Substitutions in a nanobody directed against a bacterial Yqey-like protein

The starting design is a 115-residue nanobody that meets helices and loops of its target, a bacterial Yqey-like protein, with all three complementarity-determining regions (CDRs). All structures and changes in binding described here are predicted, not measured.

Target sequence: MAEIKSTIELIMERTKNLSASTEEREAWHRREREKHFRSLVQRLLDYSLTLDDVKDELEKEKKSGRAAEALGHLKNALAAHVDPDSDNERLLRIVNELAGTPEERLRQVLRSCQAESSAKQTALAERQRAELESSGIAGSAVLPNPEADPQWQTLKEELQAAVAKRFLGAINS

Starting nanobody: EVQLVESGGGLVQAGESLRLSCAASGSLANSVYVGWYRQPPGKQREGVAAILPGDRPVYAESVKGRFAISKANAKNTVYLQMNSLRPEDTAVYYCKVAKIRRDYWGQGTQVTVSS

Predicted starting complex, target first:
């Protein structure tokens, strides 16, 4: 059985959906642009794109009036690739080329993050040793297994997030 | 990416010594820890020795006083000196390098101690 609606009801439904979905559509488009720049950075790092390809995408967004948003997405995507276990030298060059941040400034931030990371790791190891001694477990060797130990897993996640945050802060300064 | 290659295993008599080496393809200087694990026949992998943050060595109770772990950062190599070997030390020995993002394991080297 087909439902018949008045012309006014159809207009009201379309107008309501358009006005209700405009903010949702704009948020959806912003999220899609964020995903786009994440993909561009991944492909750049995988050698599937060149720096010039990324610069072209930034220029397209600039012509559309979204230069600041696009640069923000790009900076966030680049910072997400910082590897606390490496010197990140290629990433430093890419950030310099695309955002202008001096490589040595980024390098100094990474060295500072490394020092802070080492201090936090040593502190956790000392706390765990002290806890064993205070519980009377003398002479037992309890080897850490970061994959199975929630405290080490949590610390590793915090260290990854902290270096990304510090790196992004340097890019934005 | 770090690749680990163990060497130095073999067949020895009880009471003898072996020195295991683990060559890493990348820097060990920024590791969370480095260590040796072993898997005895028919048993689960167990920890043997590690160098924790702050360069502090730790050992399983069963090997304390007999085994010594060390590393040479300039050579990207971790060592395990195994003295006074016993038949119960028979196992495949694995090198592990723990990094912030992931852990790396070697393929293992067999140590067999006959009585």
């Amino acid at each position: 059985m087909a439902e018949i609606k008045s012309t006014i009801e159809l207009i009201m439904e379309r107008t309501k959906n358009l006005s209700a979905s405009t903010e949702e559509r704009e948020a959806w488009h912003r999220r899609e642009r964020e995903k786009h720049f994440r993909s561009l950075v991944q492909r750049l790092l995988d050698y599937s794109l060149t720096l010039d390809d990324v610069k072209d995408e930034l220029e397209k967004e600039k012509k559309s009036g979204r230069a600041a948003e696009a640069l923000g997405h790009l900076k966030n995507a680049l910072a997400a690739h910082v590897d606390p276990d490496s010197d990140n030298e290629r990433l430093l060059r890419i950030v310099n080329e695309l955002a202008g941040t001096p490589e040595e400034r980024l390098r100094q931030v990474l060295r500072s993050c490394q020092a802070e990371s080492s201090a936090k790791q040593t502190a956790l190891a000392e706390r765990q040793r002290a806890e064993l001694e205070s519980s009377g477990i003398a002479g037992s060797a309890v080897l850490p297994n970061p994959e199975a130990d929630p405290q080490w897993q949590t610390l590793k996640e915090e260290l990854q997030a902290a270096v990304a945050k510090r790196f992004l802060g340097a890019i934005n300064s | 990416e770090v690749q680990l290659v163990e060497s130095g295993g073999g067949l020895v008599q009880a009471g003898e010594s072996l020195r295991l080496s683990c060559a890493a393809s990348g820097s060990l200087a920024n590791s969370v820890y480095v260590g040796w694990y072993r898997q005895p026949p028919g048993k689960q992998r167990e920890g043997v020795a590690a160098i924790l943050p702050g360069d502090r060595p730790v050992y399983a109770e069963s090997v304390k006083g007999r085994f010594a772990i060390s590393k040479a950062n300039a050579k990207n190599t971790v060592y395990l000196q195994m003295n006074s070997l016993r038949p119960e030390d028979t196992a495949v020995y694995y090198c592990k390098v723990a990094k912030i993002r992931r852990d790396y394991w070697g393929q293992g080297t067999q140590v067999t101690v006959s009585s």

Numbering is sequential along each chain and follows no antibody scheme. In CDR1, Val32 lies against target Gln121 and Trp152, and Tyr33 against target Pro146. CDR2 covers target Leu143 and Pro144 and reaches Glu126 and Arg129. CDR3 runs along the target's Asp83 to Asp85 loop, with binder Ile100 set among target Pro84, Lys156 and Leu159. Each trial modifies the parent sequence, meaning the best design so far, and is compared with it.

Trial 1. Introduced together, Tyr33 to Phe and Arg56 to Tyr give a predicted affinity that is severely compromised. Position 33 loses its hydroxyl, and position 56 loses the charge that pairs with target Glu126. The variant has no reliable pose, so the cause cannot be assigned to either substitution.

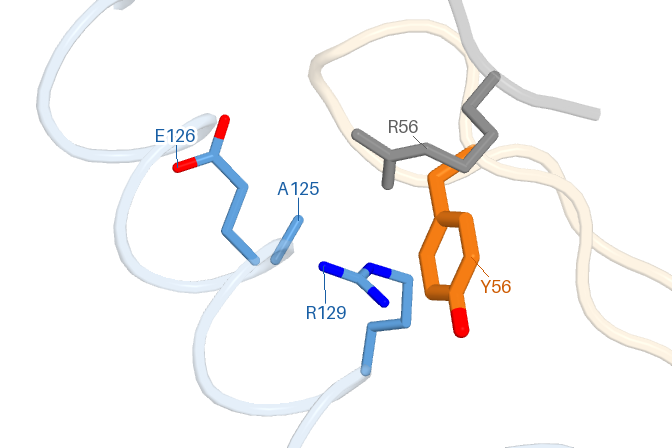
Arg56 to Tyr, with the old side chain in gray, the new one in orange, and target Ala125, Glu126 and Arg129 in blue. These views use one predicted model apiece and draw its polar contacts as dashes; some don't hold up in repeat predictions, and the text doesn't count them.

Trial 2. With Lys99 to Ala present, the binder's hold is expected to loosen greatly. Lys99 rests against target Asp85 and makes a backbone hydrogen bond to target Lys156, whereas the variant cannot be placed with confidence. Alanine retains the backbone, which suggests that lysine's length or positive charge matters beside the acidic loop.

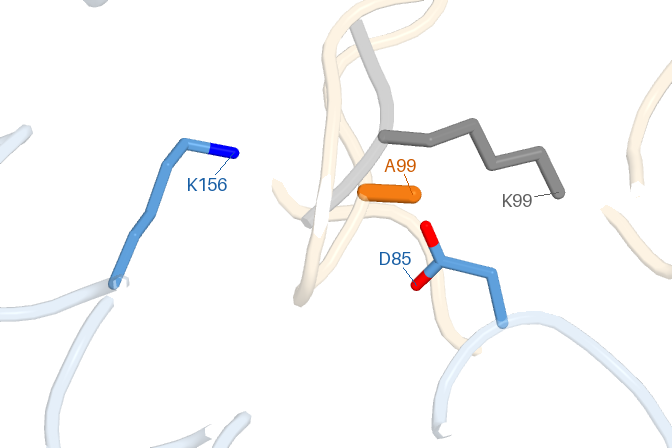
Lys99 to Ala, near target Asp85 and Lys156.

Trial 3. Of the parent sequence and the Val32 to Ile variant, the better predicted binder is the variant. Ile32 keeps target Trp152 and exchanges contact with Gln121 for Lys156, probably because an extra carbon fills this space better. Elsewhere, binder Pro53 gains target Ala125, while binder Lys99 loses its backbone bond to Lys156. Ile32 is carried forward.

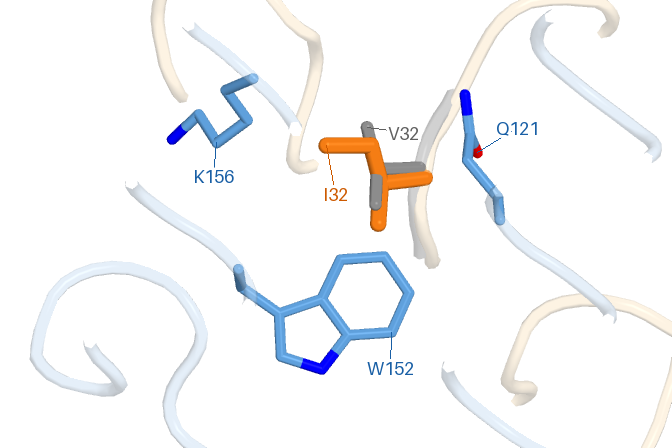
Val32 to Ile, among target Gln121, Trp152 and Lys156.

Trial 4. Gly54 to Ser and Asp103 to Met are evaluated together, and the prediction is strongly unfavorable. Ser54 hydrogen-bonds to target Glu126, and Met103 lies on target Pro146 and Glu147 without aspartate's charge repulsion. However, the pose shifts, separating binder Ile32, Tyr33 and Leu52 from target Lys156, Pro146 and Pro144, respectively. The new contacts apparently do not compensate.

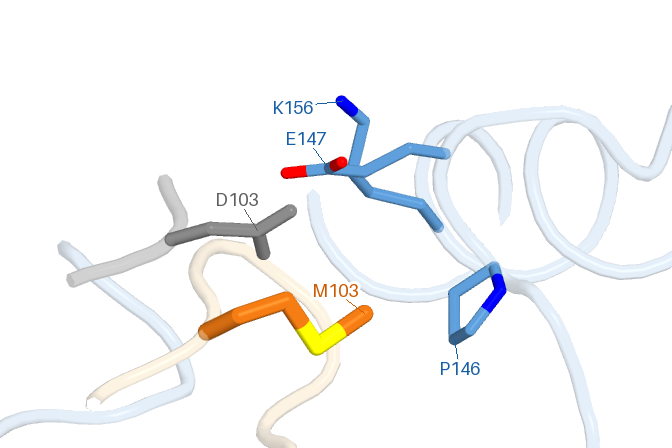
Asp103 to Met, beside target Pro146, Glu147 and Lys156.

Trial 5. Ile32 to Phe with Val58 to Ala, compared with the parent sequence, is predicted to reduce affinity. Phe32 additionally reaches target Gln121 and Leu159, but Ala58 only grazes target Leu143, and CDR3 loses some contact with target Pro84 and Glu147. Either crowding by the ring or the uncovering of Leu143 could be responsible.

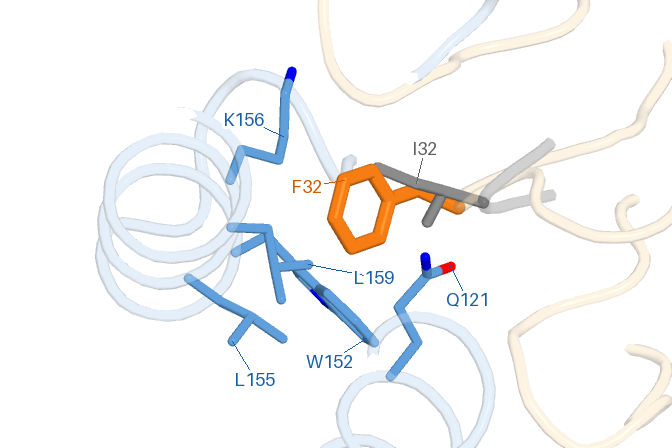
Ile32 to Phe, among target Gln121, Trp152, Lys156 and Leu159.

Trial 6. Introduced into CDR3, Ile100 to Val and Arg101 to Thr give a much lower computed affinity. Both original residues press against target Pro84 and make backbone hydrogen bonds to target Asp85. The variant has no dependable pose; shortening two neighboring side chains may remove the support for this pairing.

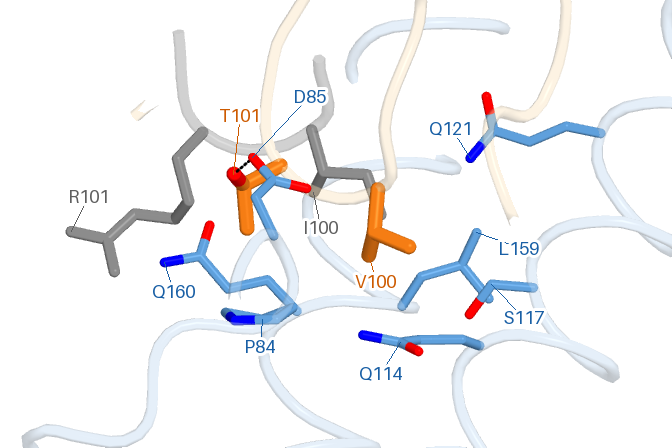
Ile100 to Val and Arg101 to Thr, near target Pro84, Asp85 and Leu159.

Trial 7. With Val58 to Asn in place, the binder's hold is expected to stay about the same. Asn58 maintains contact with target Leu143 and adds a hydrogen bond to the backbone of target Val142. That bond may just repay the cost of taking an amide out of water. The parent sequence is retained.

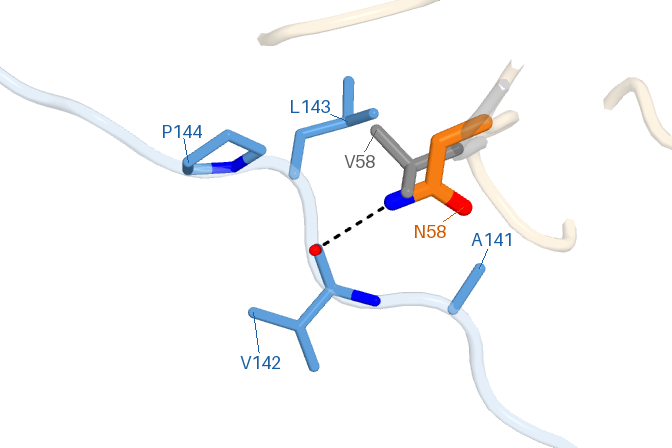
Val58 to Asn, alongside target Ala141, Val142, Leu143 and Pro144.

Trial 8. Between the parent sequence and a variant carrying Gly54 to Lys and Ile100 to Val, the prediction favors the parent by a wide margin. Lys54 settles against target Thr122, and Val100 keeps isoleucine's partners. Binder Leu52, however, leaves target Pro144, so a disturbed CDR2 is one possible cause and a looser fit of the smaller valine another.

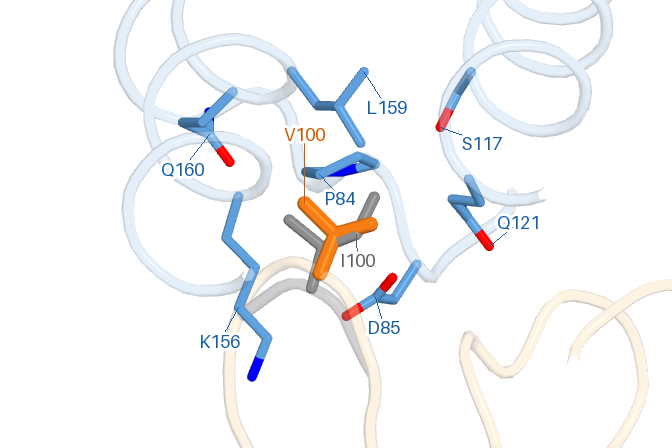
Ile100 to Val, among target Pro84, Asp85, Lys156 and Leu159.

Trial 9. Ser31 to Thr, Tyr33 to Asn and Pro53 to Ser are evaluated as a set, and the predicted effect is highly unfavorable. In the parent, Ser31 hardly reaches the target, but Tyr33 covers target Pro146 and Pro53 meets target Gln121, Ala125 and Trp152. Replacing both rings with small polar groups plausibly removes useful packing, although no trustworthy pose is available to check this.

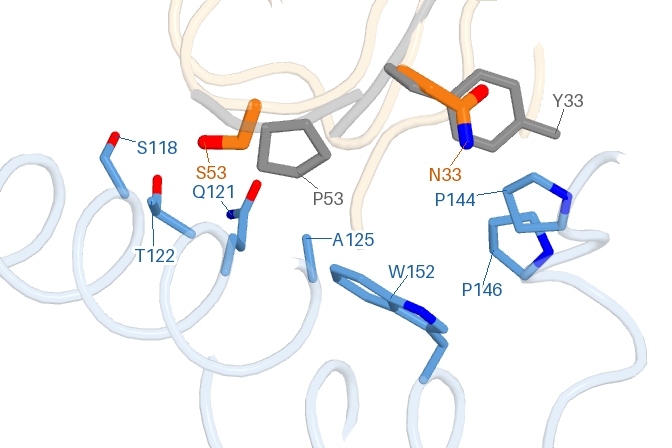
Pro53 to Ser and Tyr33 to Asn, laid onto the parent's pose near target Gln121, Pro146 and Trp152.

Trial 10. The combination of Arg56 to Gly, Lys96 to Leu and Lys99 to Arg is predicted to reduce affinity sharply. In the parent, Arg56 lies against target Arg129, Lys96 brushes target Asn145 and Glu147, and Lys99 contacts target Asp85. The variant's placement is uncertain. Trial 2 makes position 99 a suspect, but arginine keeps the charge and is not tested alone.

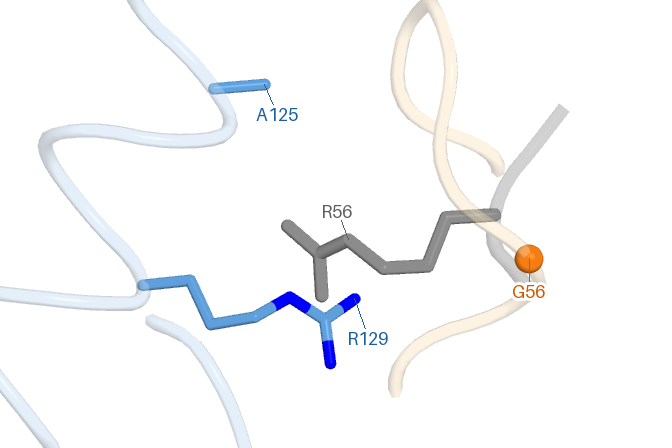
Arg56 to Gly, near target Ala125 and Arg129.

Trial 11. Introduced together, Tyr33 to Glu and Asp103 to Thr give an improved predicted affinity. Thr103 hydrogen-bonds to target Glu147, where aspartate brings two negative charges together. Glu33 only skims target Pro144 and Pro146, while binder Ile32 gains Pro146 and binder Pro53 gains target Thr122. Relief of repulsion is a plausible contributor, although the substitutions are not separated. Both are carried forward.

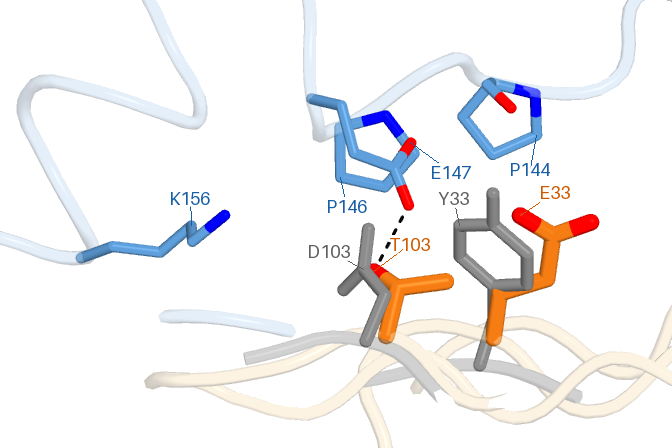
Asp103 to Thr and Tyr33 to Glu, with target Pro144, Pro146 and Glu147.

Trial 12. Provided Ala50 to Val, Arg56 to Asn and Val58 to Asn are all present, the binder's hold is expected to tighten. Val50 makes fuller contact with target Leu143, and Asn58 lies on target Pro144. Asn56 replaces a like-charge encounter with target Arg129 by a hydrogen bond. Since Asn58 alone is neutral in trial 7, the gain probably involves the other substitutions or the combination. All three enter the parent sequence.

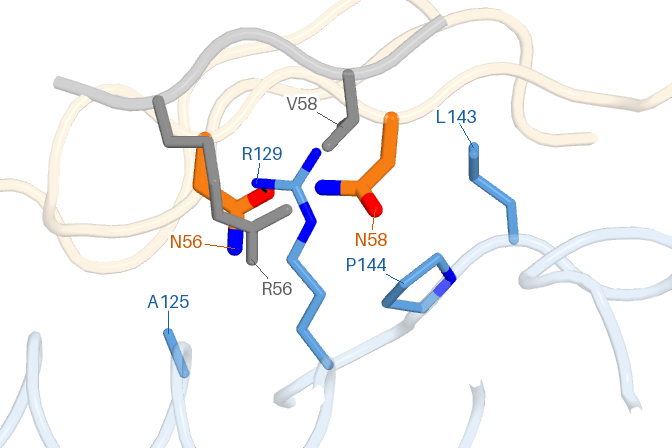
Arg56 to Asn and Val58 to Asn, with target Arg129, Leu143 and Pro144.

Trial 13. Of the parent sequence and the variant with Gly54 to Arg and Lys96 to Ile, the parent is by far the better predicted binder. Lys96 now forms a salt bridge with target Glu147, which isoleucine cannot make, and arginine adds bulk near target Thr122. Either might explain why the variant finds no convincing pose.

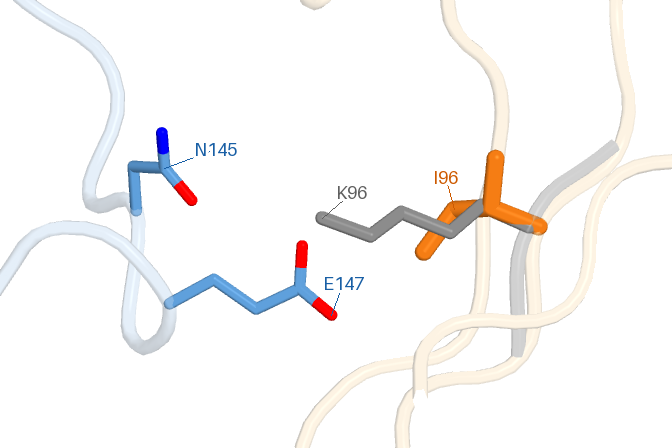
Lys96 to Ile, laid onto the parent's pose beside target Asn145 and Glu147.

Trial 14. Val50 to Leu and Ala98 to Leu are evaluated together, and the prediction is favorable. Leu50 stays on target Leu143. Leu98 lies across target Pro146 and Glu147, where alanine makes only marginal contact with the glutamate. The larger side chains probably bury more nonpolar surface, and both are kept.

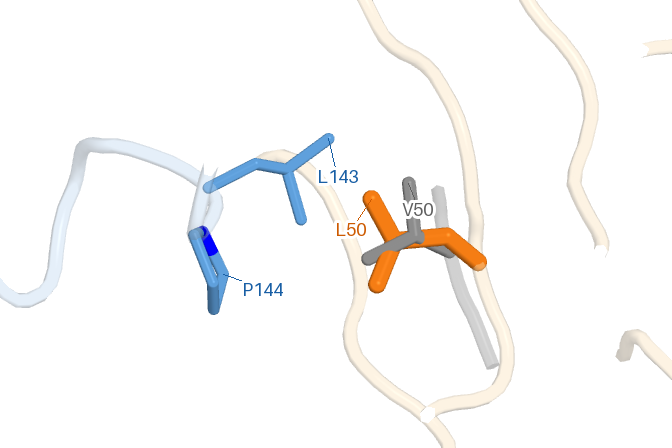
Val50 to Leu, beside target Leu143 and Pro144.

Trial 15. Arg101 to Phe with Thr103 to Asn is predicted to lower affinity greatly. Phe101 preserves arginine's contacts and adds a backbone hydrogen bond to target Lys156, while Asn103 still bonds to target Glu147 but no longer sits snugly against it. These contacts do not explain so large a loss, although removing a positive charge near the target's acidic loop may contribute.

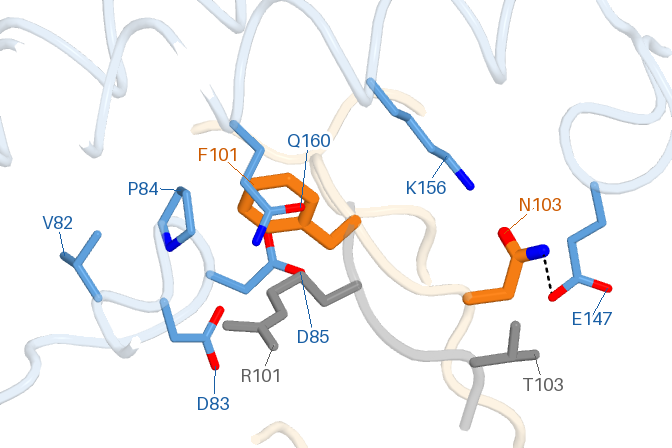
Arg101 to Phe and Thr103 to Asn, near target Asp83, Pro84, Asp85 and Glu147.

Trial 16. Introduced into CDR2, Leu52 to Ile, Gly54 to Ser and Asn58 to Arg leave the modelled affinity heavily compromised. In the parent, Leu52 spans target Pro144 and Pro146, Asn58 also meets Pro144, and Gly54 lies near target Thr122. Altered branching or added bulk could spoil this fit, but the variant's pose is too uncertain to tell.

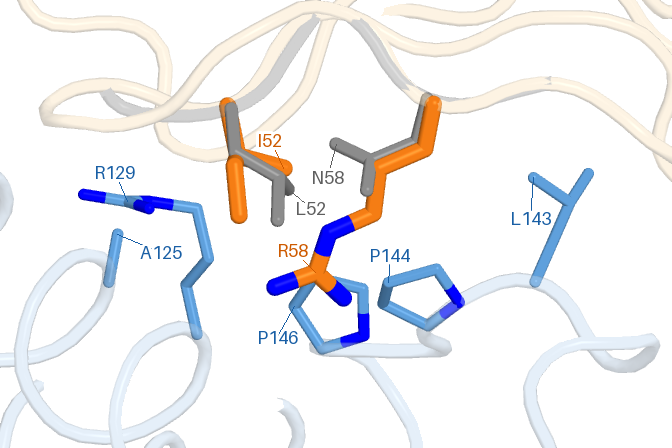
Asn58 to Arg and Leu52 to Ile, laid onto the parent's pose near target Leu143, Pro144 and Pro146.

Trial 17. With Asn30 to Thr and Lys96 to Tyr present, the binder's hold is expected to loosen markedly, and no well-defined complex emerges. Asn30 by now touches target Gln114, Ser118 and Gln121 only lightly. Loss of the salt bridge from Lys96 to target Glu147 is therefore the likelier cause, though it is not isolated.

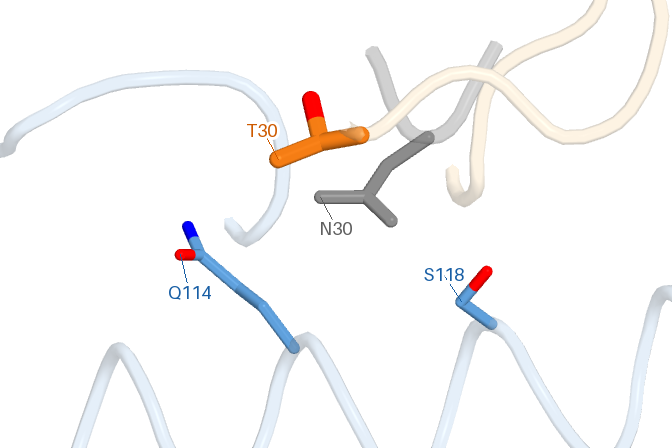
Asn30 to Thr, near target Gln114 and Ser118.

Trial 18. Between the parent sequence and the variant with Leu98 to Ile and Ile100 to Phe, the parent is predicted to bind far better. Ile98 loses target Pro146. Phe100 keeps isoleucine's contacts and reaches target Gln160, which binder Arg101 gives up. The ring may displace its neighbor, or branching closer to the backbone may suit position 98 poorly.

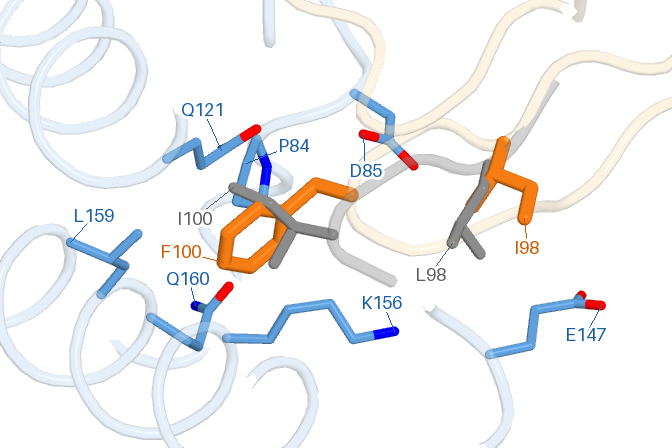
Ile100 to Phe and Leu98 to Ile, with target Pro84, Glu147, Leu159 and Gln160.

The best design is that of trial 14, which has a confidently modelled interface and is predicted to bind far better than the starting nanobody. It carries Val32 to Ile, Tyr33 to Glu, Ala50 to Leu, Arg56 to Asn, Val58 to Asn, Ala98 to Leu and Asp103 to Thr.

Final nanobody: EVQLVESGGGLVQAGESLRLSCAASGSLANSIEVGWYRQPPGKQREGVALILPGDNPNYAESVKGRFAISKANAKNTVYLQMNSLRPEDTAVYYCKVLKIRRTYWGQGTQVTVSS

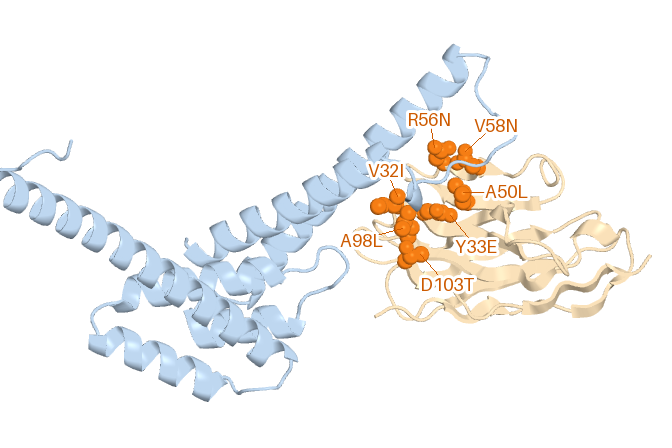
The final complex, with the target in pale blue, the binder in pale orange and the side chains that differ from the start as orange spheres.

Against this target, the predictions favor a basic CDR3 along the acidic Asp83 to Asp85 loop. Binder Lys99 rests on target Asp85, binder Ile100, Arg101 and Arg102 make backbone hydrogen bonds to it, and Arg102 forms a salt bridge with target Asp83. The nonpolar surfaces favor medium-sized aliphatic side chains: Ile32 and Pro53 on target Trp152, Leu50 on target Leu143, Leu52 and Leu98 around target Pro146, and Ile100 between target Pro84 and Leu159. Near target Glu147, the preferred partners are a positive Lys96 and a neutral, hydrogen-bonding Thr103, and near target Arg129 a neutral Asn56 takes the place of a like charge.

The clearest thing to avoid is truncating binder Lys99. The predictions also disfavor variants that replace binder Gly54, Lys96, Ile100 or Arg101, or put phenylalanine at position 32, although each of these changes is seen only alongside others. Extra contacts alone do not ensure better predicted binding, and the favored designs add aliphatic packing and remove like-charge pairs while keeping CDR3 paired with the target loop.